# Shaping a minibinder for NIS_0363, swap by swap

The target is the UPF0763 protein NIS_0363 from *Nitratiruptor* sp.

Target sequence: MNIEKSNGKSLMTKINNLAKELGIENPQGVTIVRLEDTEDPNKKTLELVQGSWESKAPWFVIDKEEKVHVLSTLESILHLIRSLNEAKYENFNLKLEKAILENLPIDFNDVWVVAMSEIQKRLTESKNKNLLDIDIKKLVKDIKKHHPNLFMQLKDLQFPPQGHQ

Starting minibinder: MKLNLRKELEKLRELGFPQREARPPSNVNPDQYTLEYDEDGIPYYYNPSTNIVYFRDDGRWVAIFLDD

Backbone model:
Amino acid sequence: MNIEKSNGKSLMTKINNLAKELGIENPQGVTIVRLEDTEDPNKKTLELVQGSWESKAPWFVIDKEEKVHVLSTLESILHLIRSLNEAKYENFNLKLEKAILENLPIDFNDVWVVAMSEIQKRLTESKNKNLLDIDIKKLVKDIKKHHPNLFMQLKDLQFPPQGHQ
Amino acid sequence: MKLNLRKELEKLRELGFPQREARPPSNVNPDQYTLEYDEDGIPYYYNPSTNIVYFRDDGRWVAIFLDD
């Protein structure tokens, strides 16, 4: 048994840990190939180190400098991008709901529609139409400042019973 | 200038947010709403205190905030 180069073992462990962190179901079955030079400078070879040539999941490619690259189909990259965007939208929605509820809306839906209108206005007026640049806490604070009648107010507590001495 | 409810709804749908059913609040006196019609004849209820309109679209209540 040849002693593998010290970086090879550590690199395999790092790739498997990265696959686990990325939520890949079978990180030990992830396809890993090593990119090797040939005598022809225009040709290189791939050597299967782990996994399968038939894997539809992205392959990890280790070059001669021990740097890790990812080889994937265009469809797989687009699916990942779409999934990331869906998660970003859901996270934004949840944070907005939380921020609205924390400000004690009289009717949640009324504040929600005002927020949607304000978000649309800001995105239309901005060259960078990026939802993630919107400060949600500040957005809700601005809505409360400009539409105080949509939220429970401290003045609702200004009329305590006055029958006491 | 007349309101166009379908255009306003399309603007909101372009954001990709889920459409929530938005009935007029049940605890508001119905006399505080005015029944009005948009330029295509779609009836809607208007709450002038909140500047929010409510109308029916495809069997559901939808609400829109009328921004200044």

Every structure and outcome here reflects what a model predicts about the interface, and none was measured in a lab.

## 1. What happens when the binder takes Lys11 to Pro and Pro18 to Asn?

Predicted binding stays about the same. Lys11, in the binder's first helix, makes a backbone hydrogen bond with the target's Gln120, which proline only grazes. In the following loop, position 18 trades a faint touch on the target's Asn93 for one on Trp112. The starting design remains the baseline, the best design so far.

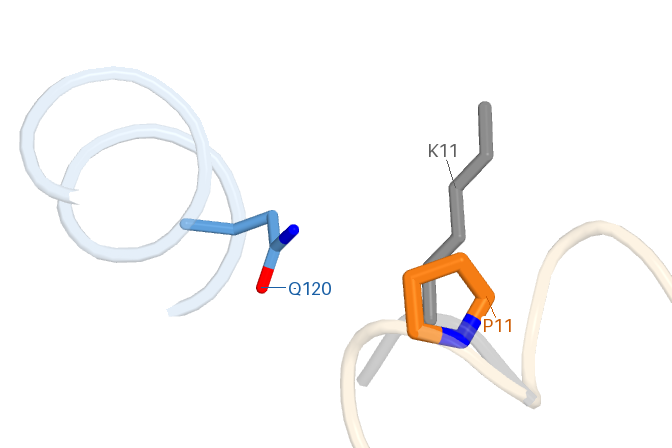
Lys11 to Pro beside the target's Gln120, with the old side chain in gray, the new one in orange and target residues in blue. Throughout, dashed lines are the polar contacts of just the one model drawn; some don't hold up in repeat predictions, and the text doesn't count them.

## 2. What about Phe17 to Ile with Asp67 to Pro?

By the model, this mutant is about as likely to bind as the baseline, which stays. The binder's loop residue Phe17 rests against the target's Phe92, Asn93, Met116 and Leu131. Isoleucine, smaller but still hydrophobic, keeps the last two, which may be enough. Near the binder's end, Pro67 leans on the target's Lys121 where aspartate formed a salt bridge.

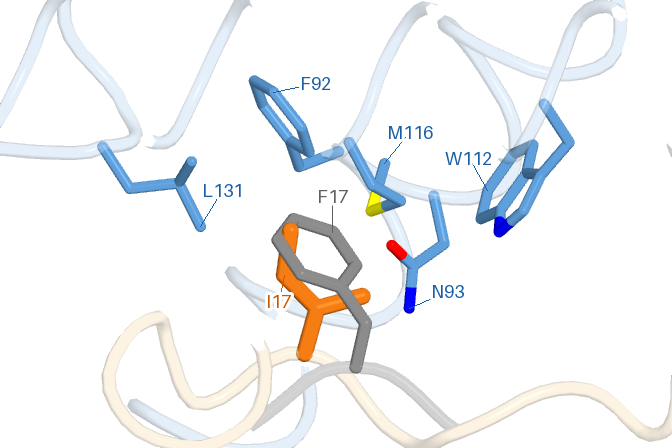
Phe17 to Ile among the target's Phe92, Asn93, Trp112, Met116 and Leu131.

## 3. How do Asp67 to Ala and Asp68 to Gln fare?

They leave predicted binding essentially unchanged and are not kept. The binder's Asp67 pairs with the target's Lys121 but also sits near its negative Glu118. Alanine removes both attraction and repulsion, so the effects may cancel. Binder position 68 makes no lasting contact either way.

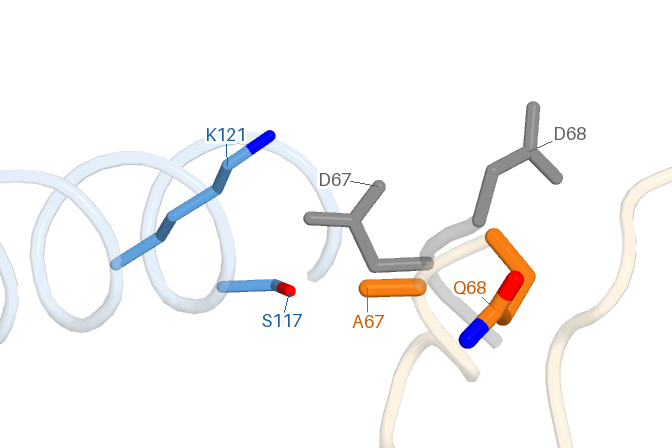
Asp67 to Ala and Asp68 to Gln, with the target's Ser117 and Lys121.

## 4. What comes of Phe17 to Gln and Asp67 to Trp?

The pair is predicted to diminish binding. The model cannot place this mutant reliably, so its contacts are unknown. Polar glutamine plausibly suits the target's largely hydrophobic patch poorly, but the bulky tryptophan in the binder's tail could also be responsible.

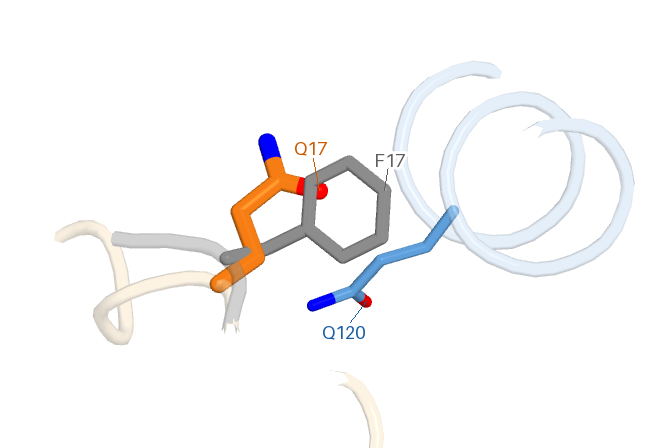
Phe17 to Gln with the target's Gln120, the old binder overlaid on the new pose.

## 5. What do Gly16 to Pro and Gln19 to Ser do?

Together they are predicted to boost binding. The binder's Gly16 has no consistent hold on the target, whereas proline sets its ring against the target's Tyr89 and Leu131 and may also stiffen the loop. Binder position 19 stays out of steady contact. Proline is thus the likelier contributor, though neither swap is tested alone. Both enter the baseline.

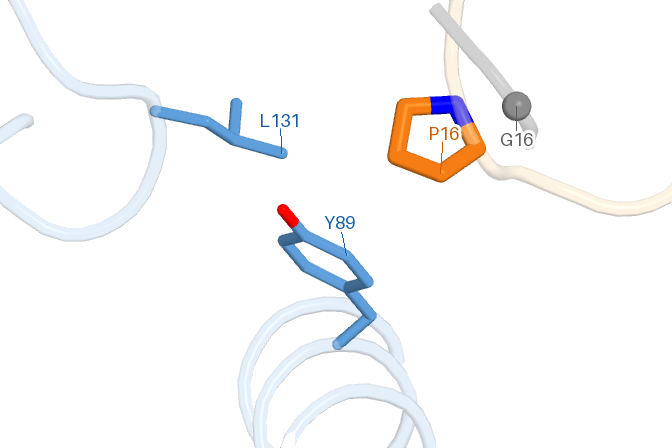
Gly16 to Pro beside the target's Tyr89 and Leu131.

## 6. How does the binder respond to Ala22 to Leu and Asn47 to Arg?

It becomes more likely to bind, by the model. In the binder's loop, Ala22 only brushes the target's Asn109, while the longer leucine settles against Asn109, Trp112 and Val113. On the binder's second strand, Arg47 reaches the target's Asp110 for a salt bridge, where neutral asparagine had no regular partner. Either gain could outweigh the contact lost between the binder's Ile52 and the target's Val113. Both swaps carry forward.

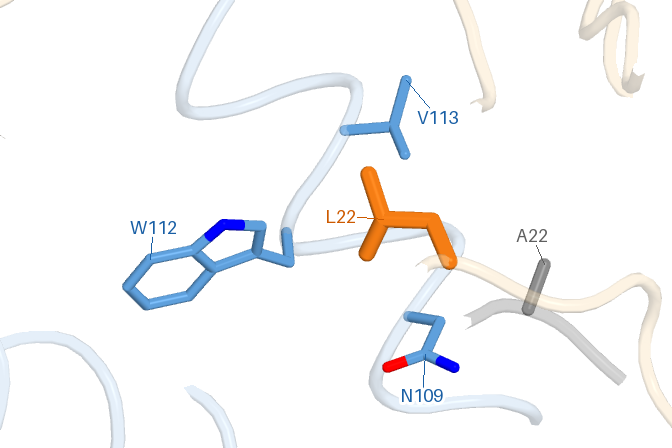
Ala22 to Leu with the target's Asn109, Trp112 and Val113.

## 7. What does Ile52 to Val change?

This swap is predicted to diminish binding and is dropped. Ile52, on the binder's third strand, lies against the target's Asp110. Valine, one carbon smaller, keeps that contact and adds Val113, so the local contacts don't explain the result. Elsewhere, contacts come and go, with the binder's Leu15 leaving the target's Gln120 as its Leu12 moves in.

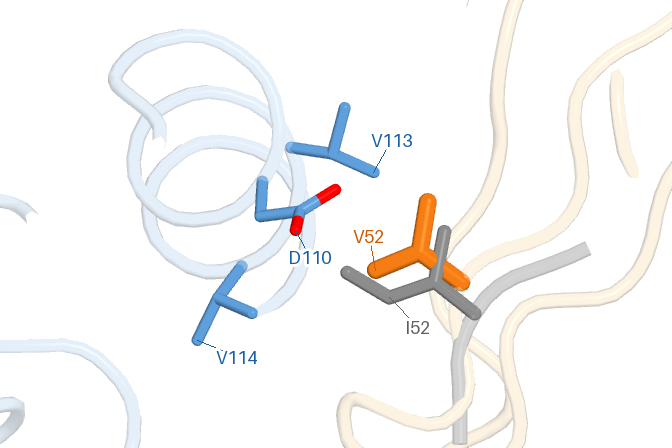
Ile52 to Val near the target's Asp110, Val113 and Val114.

## 8. What if Ile52 to Val comes with Asp67 to Pro?

The model finds this mutant far less likely to bind. The binder's Val52 now only skims the target's Asp110 and Val113, and Pro67 gives up the salt bridge to the target's Lys121. The drop exceeds that from valine alone, suggesting that proline adds a cost here, although it was tolerated in mutant 2.

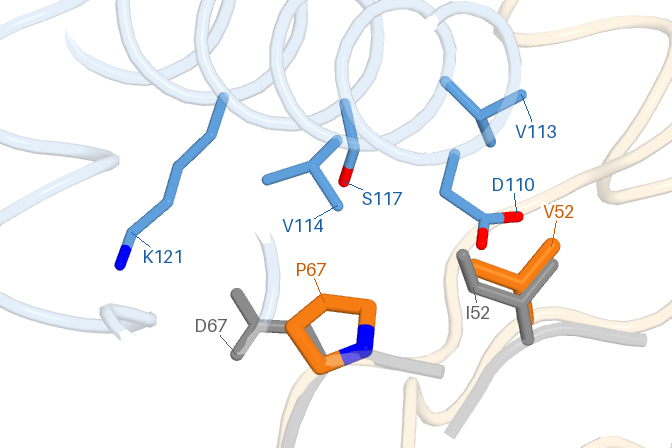
Ile52 to Val and Asp67 to Pro, with the target's Asp110, Val113, Val114, Ser117 and Lys121.

## 9. Where do Pro16 to Trp and Ile52 to His lead?

They are predicted to diminish binding sharply, and no dependable arrangement of the complex emerges. Tryptophan may be too large for proline's place against the target's Tyr89 and Leu131, or histidine's polar ring may fit poorly where isoleucine met the target's Asp110. The two effects cannot be separated.

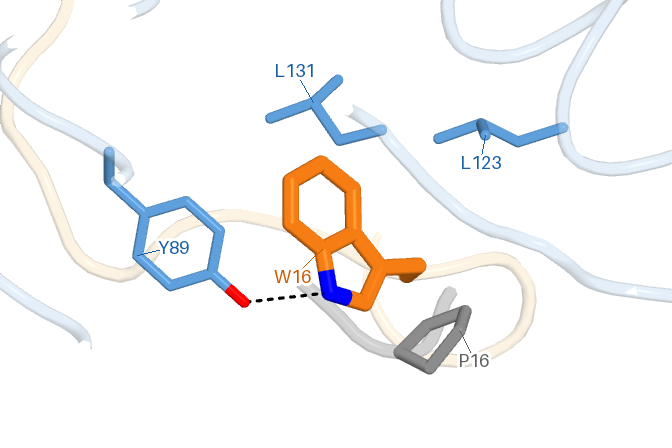
Pro16 to Trp with the target's Tyr89, Leu123 and Leu131, the old binder overlaid on the new pose.

## 10. What does Lys11 to Pro do on its own?

It is predicted to boost binding slightly and joins the baseline. By now the binder's Lys11 scarcely reaches the target's Gln120. Proline sits against that residue, and the neighbouring binder Leu12 gains contact with the target's Met116 and Gln120, perhaps because the helix seats more closely. The neutral result of mutant 1 came with a second swap and an earlier baseline.

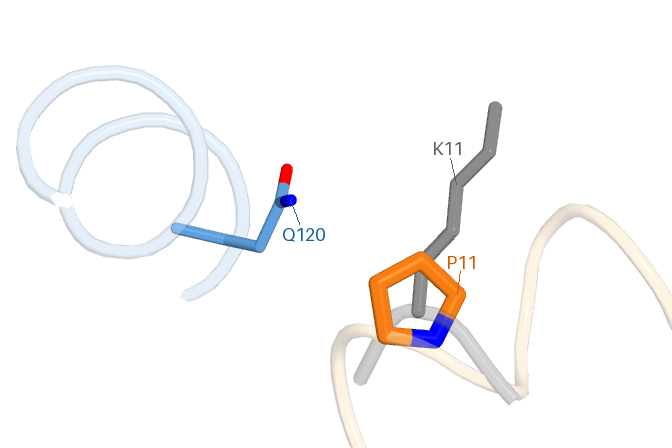
Lys11 to Pro next to the target's Gln120.

## 11. How does Phe17 to Pro fare?

Binding becomes far less likely, by the model. The binder's Phe17 spans the target's Phe92, Asn93, Trp112, Met116 and Leu131, while proline offers only a backbone hydrogen bond to Asn93. Nearby loop residues find new contacts, apparently without compensating. This lone swap suggests that the patch needs a sizeable hydrophobic side chain, though proline's backbone constraint may matter too.

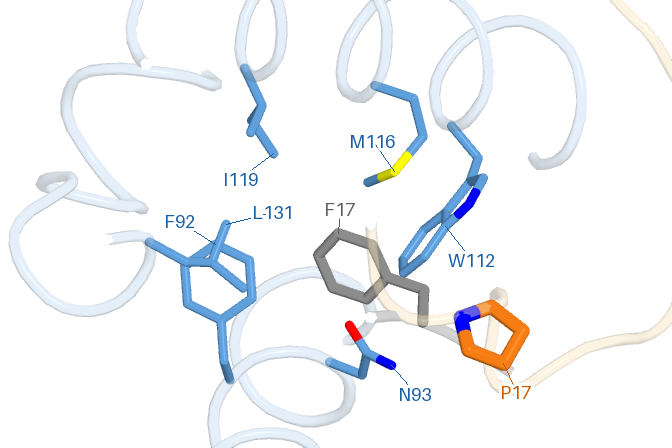
Phe17 to Pro among the target's Phe92, Asn93, Trp112, Met116, Ile119 and Leu131.

## 12. What follows from Arg23 to Glu and Ser49 to Gln?

Predicted binding hardly moves, and the baseline stands. Binder loop position 23 only grazes the target's Asn109, whichever charge it carries. Binder position 49 keeps its backbone hydrogen bond with the target's Asn149, which may explain why a different side chain is tolerated.

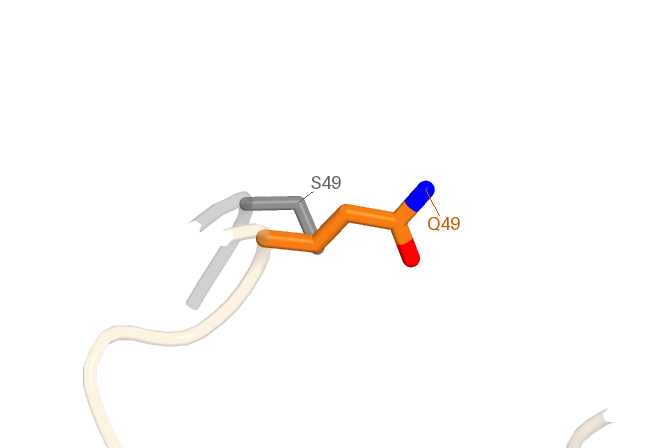
Ser49 to Gln, with no target residue near enough to be drawn.

## 13. What about Thr50 to Asn with Ala63 to Ile?

This pair is predicted to diminish binding greatly, leaving the binder's placement uncertain. In the baseline, the binder's loop residue Thr50 meets the target's Leu150, and Ala63 on its fourth strand meets the target's Val113. Asparagine lacks threonine's methyl group, and isoleucine may crowd a space that fits alanine. Either could spoil a close hydrophobic fit.

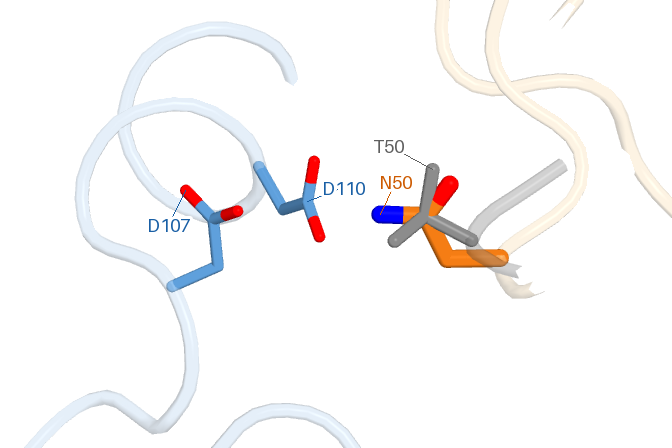
Thr50 to Asn with the target's Asp107 and Asp110, the old binder overlaid on the new pose.

## 14. What do Phe17 to Glu and Ile64 to Val do?

By the model, they make the mutant much less likely to bind. Glutamate reduces the ring's broad contacts to a backbone hydrogen bond with the target's Asn93, and the binder's Arg20 loses its salt bridge to the target's Glu97. Binder strand position 64 just brushes the target's Val113 before and after. Losing the hydrophobic side chain at 17 is the likelier cause, in line with mutant 11.

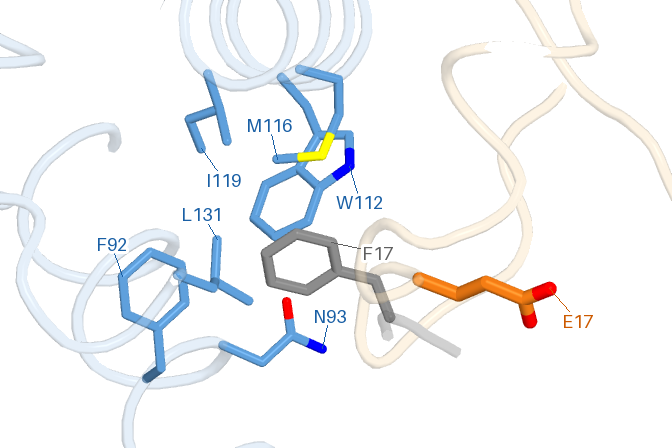
Phe17 to Glu among the target's Phe92, Asn93, Trp112, Met116, Ile119 and Leu131.

## 15. How do Pro18 to Leu and Arg20 to Lys play out?

These loop swaps are predicted to diminish binding. Leu18 gains contacts with the target's Trp112, Met116 and Ile119, but the binder's Pro16 comes away from the target's Tyr89 and Leu131. Lys20, though still positive, loses arginine's salt bridge to the target's Glu97 and its contact with Phe108, keeping only Trp112. The cost may lie in the rearranged loop, lysine's shorter reach or both.

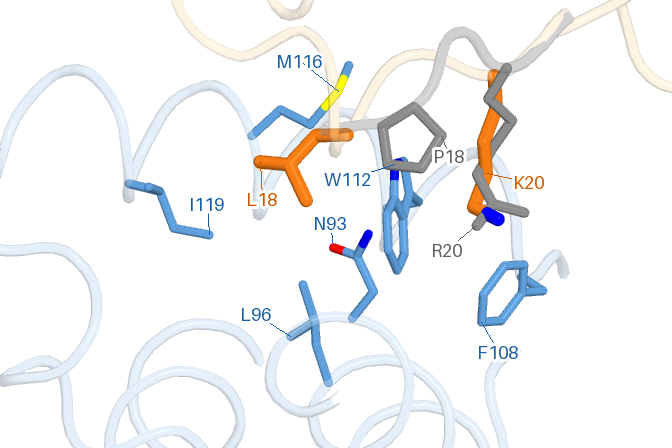
Pro18 to Leu and Arg20 to Lys with target residues including Phe108, Trp112, Met116 and Ile119, the old binder overlaid on the new pose.

## 16. What happens with Leu22 to Pro and Asp31 to Ser?

The mutant is less likely to bind, by the model. The binder's Leu22 lies against the target's Asn109 and Val113, whereas proline manages only a light touch on Asn109. Binder loop position 31 has no stable target partner in either form, so the loss of leucine's reach seems the better explanation.

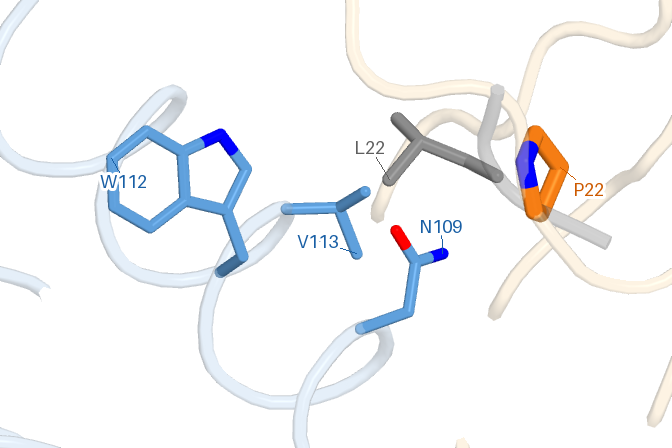
Leu22 to Pro with the target's Asn109, Trp112 and Val113.

## 17. What is the effect of Gln32 to Thr and Thr50 to Gln?

The swaps are predicted to diminish binding by a wide margin. Local contacts don't show why: binder position 32 stays off the interface, while Gln50 still meets the target's Leu150 and adds a hydrogen bond to Asn149. Distant losses may matter, as the binder's Leu15, Phe17 and Leu22 part from the target's Gln120, Leu131 and Val113, respectively.

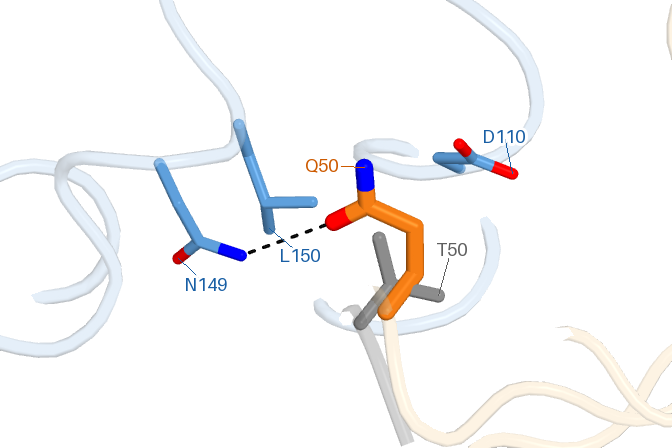
Thr50 to Gln near the target's Asp110, Asn149 and Leu150.

## 18. What comes of Arg20 to Val and Asp67 to Gln?

The model rates this mutant far less likely to bind and cannot settle on its position. Short, neutral valine cannot reproduce arginine's salt bridge to the target's Glu97 and probably covers less of Phe108 and Trp112. Glutamine removes the charge that paired with the target's Lys121. Since mutants 2 and 3 tolerate losing Asp67, suspicion falls mainly on the Arg20 swap.

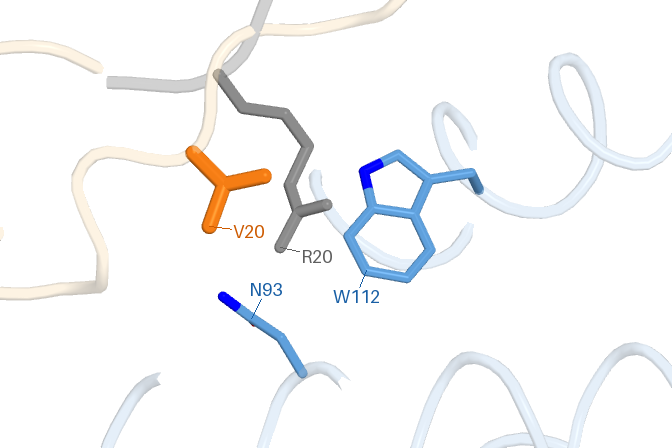
Arg20 to Val with the target's Asn93 and Trp112, the old binder overlaid on the new pose.

## What does this target want from a binder?

The best design overall is mutant 10, carrying Lys11 to Pro, Gly16 to Pro, Gln19 to Ser, Ala22 to Leu and Asn47 to Arg. By the model, it is far more likely to bind than the starting design, with moderate confidence in its interface.

Final minibinder: MKLNLRKELEPLRELPFPSRELRPPSNVNPDQYTLEYDEDGIPYYYRPSTNIVYFRDDGRWVAIFLDD

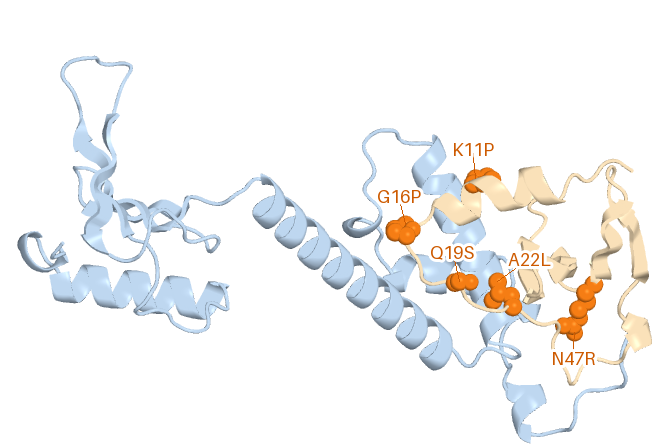
The whole final complex, with the target in pale blue, the binder in pale orange and side chains that differ from the start as orange spheres.

The predictions favor a binder loop that covers the target's helices with hydrophobic side chains. Binder position 17 needs a substantial one against the target's Met116 and Leu131: phenylalanine fits and isoleucine appears tolerated, while mutants with proline, glutamine or glutamate lose ground. Nearby, the model favors Pro16 against the target's Tyr89 and Leu131, Leu22 against its Asn109 and Val113, and Arg20 pairing with its Glu97 while lying on Phe108 and Trp112. These three preferences are inferred from paired swaps. Pro11, against the target's Gln120, adds a slight predicted benefit.

On the binder's strands, the favored design surrounds the target's Asp110 with a positive Arg47, a hydrogen-bonding Tyr54 and a hydrophobic Ile52. The binder's aromatic Phe65 covers the target's Val113 and Val114, though like Tyr54 it is never varied.

The predictions argue against shortening the binder's Ile52 and, less directly, against replacing its Arg20 or enlarging Thr50 and Ala63. Binder positions 23, 49 and 68 look more forgiving, while position 67 depends on context. New contacts deserve caution when they come at the expense of the loop's existing hold on the target.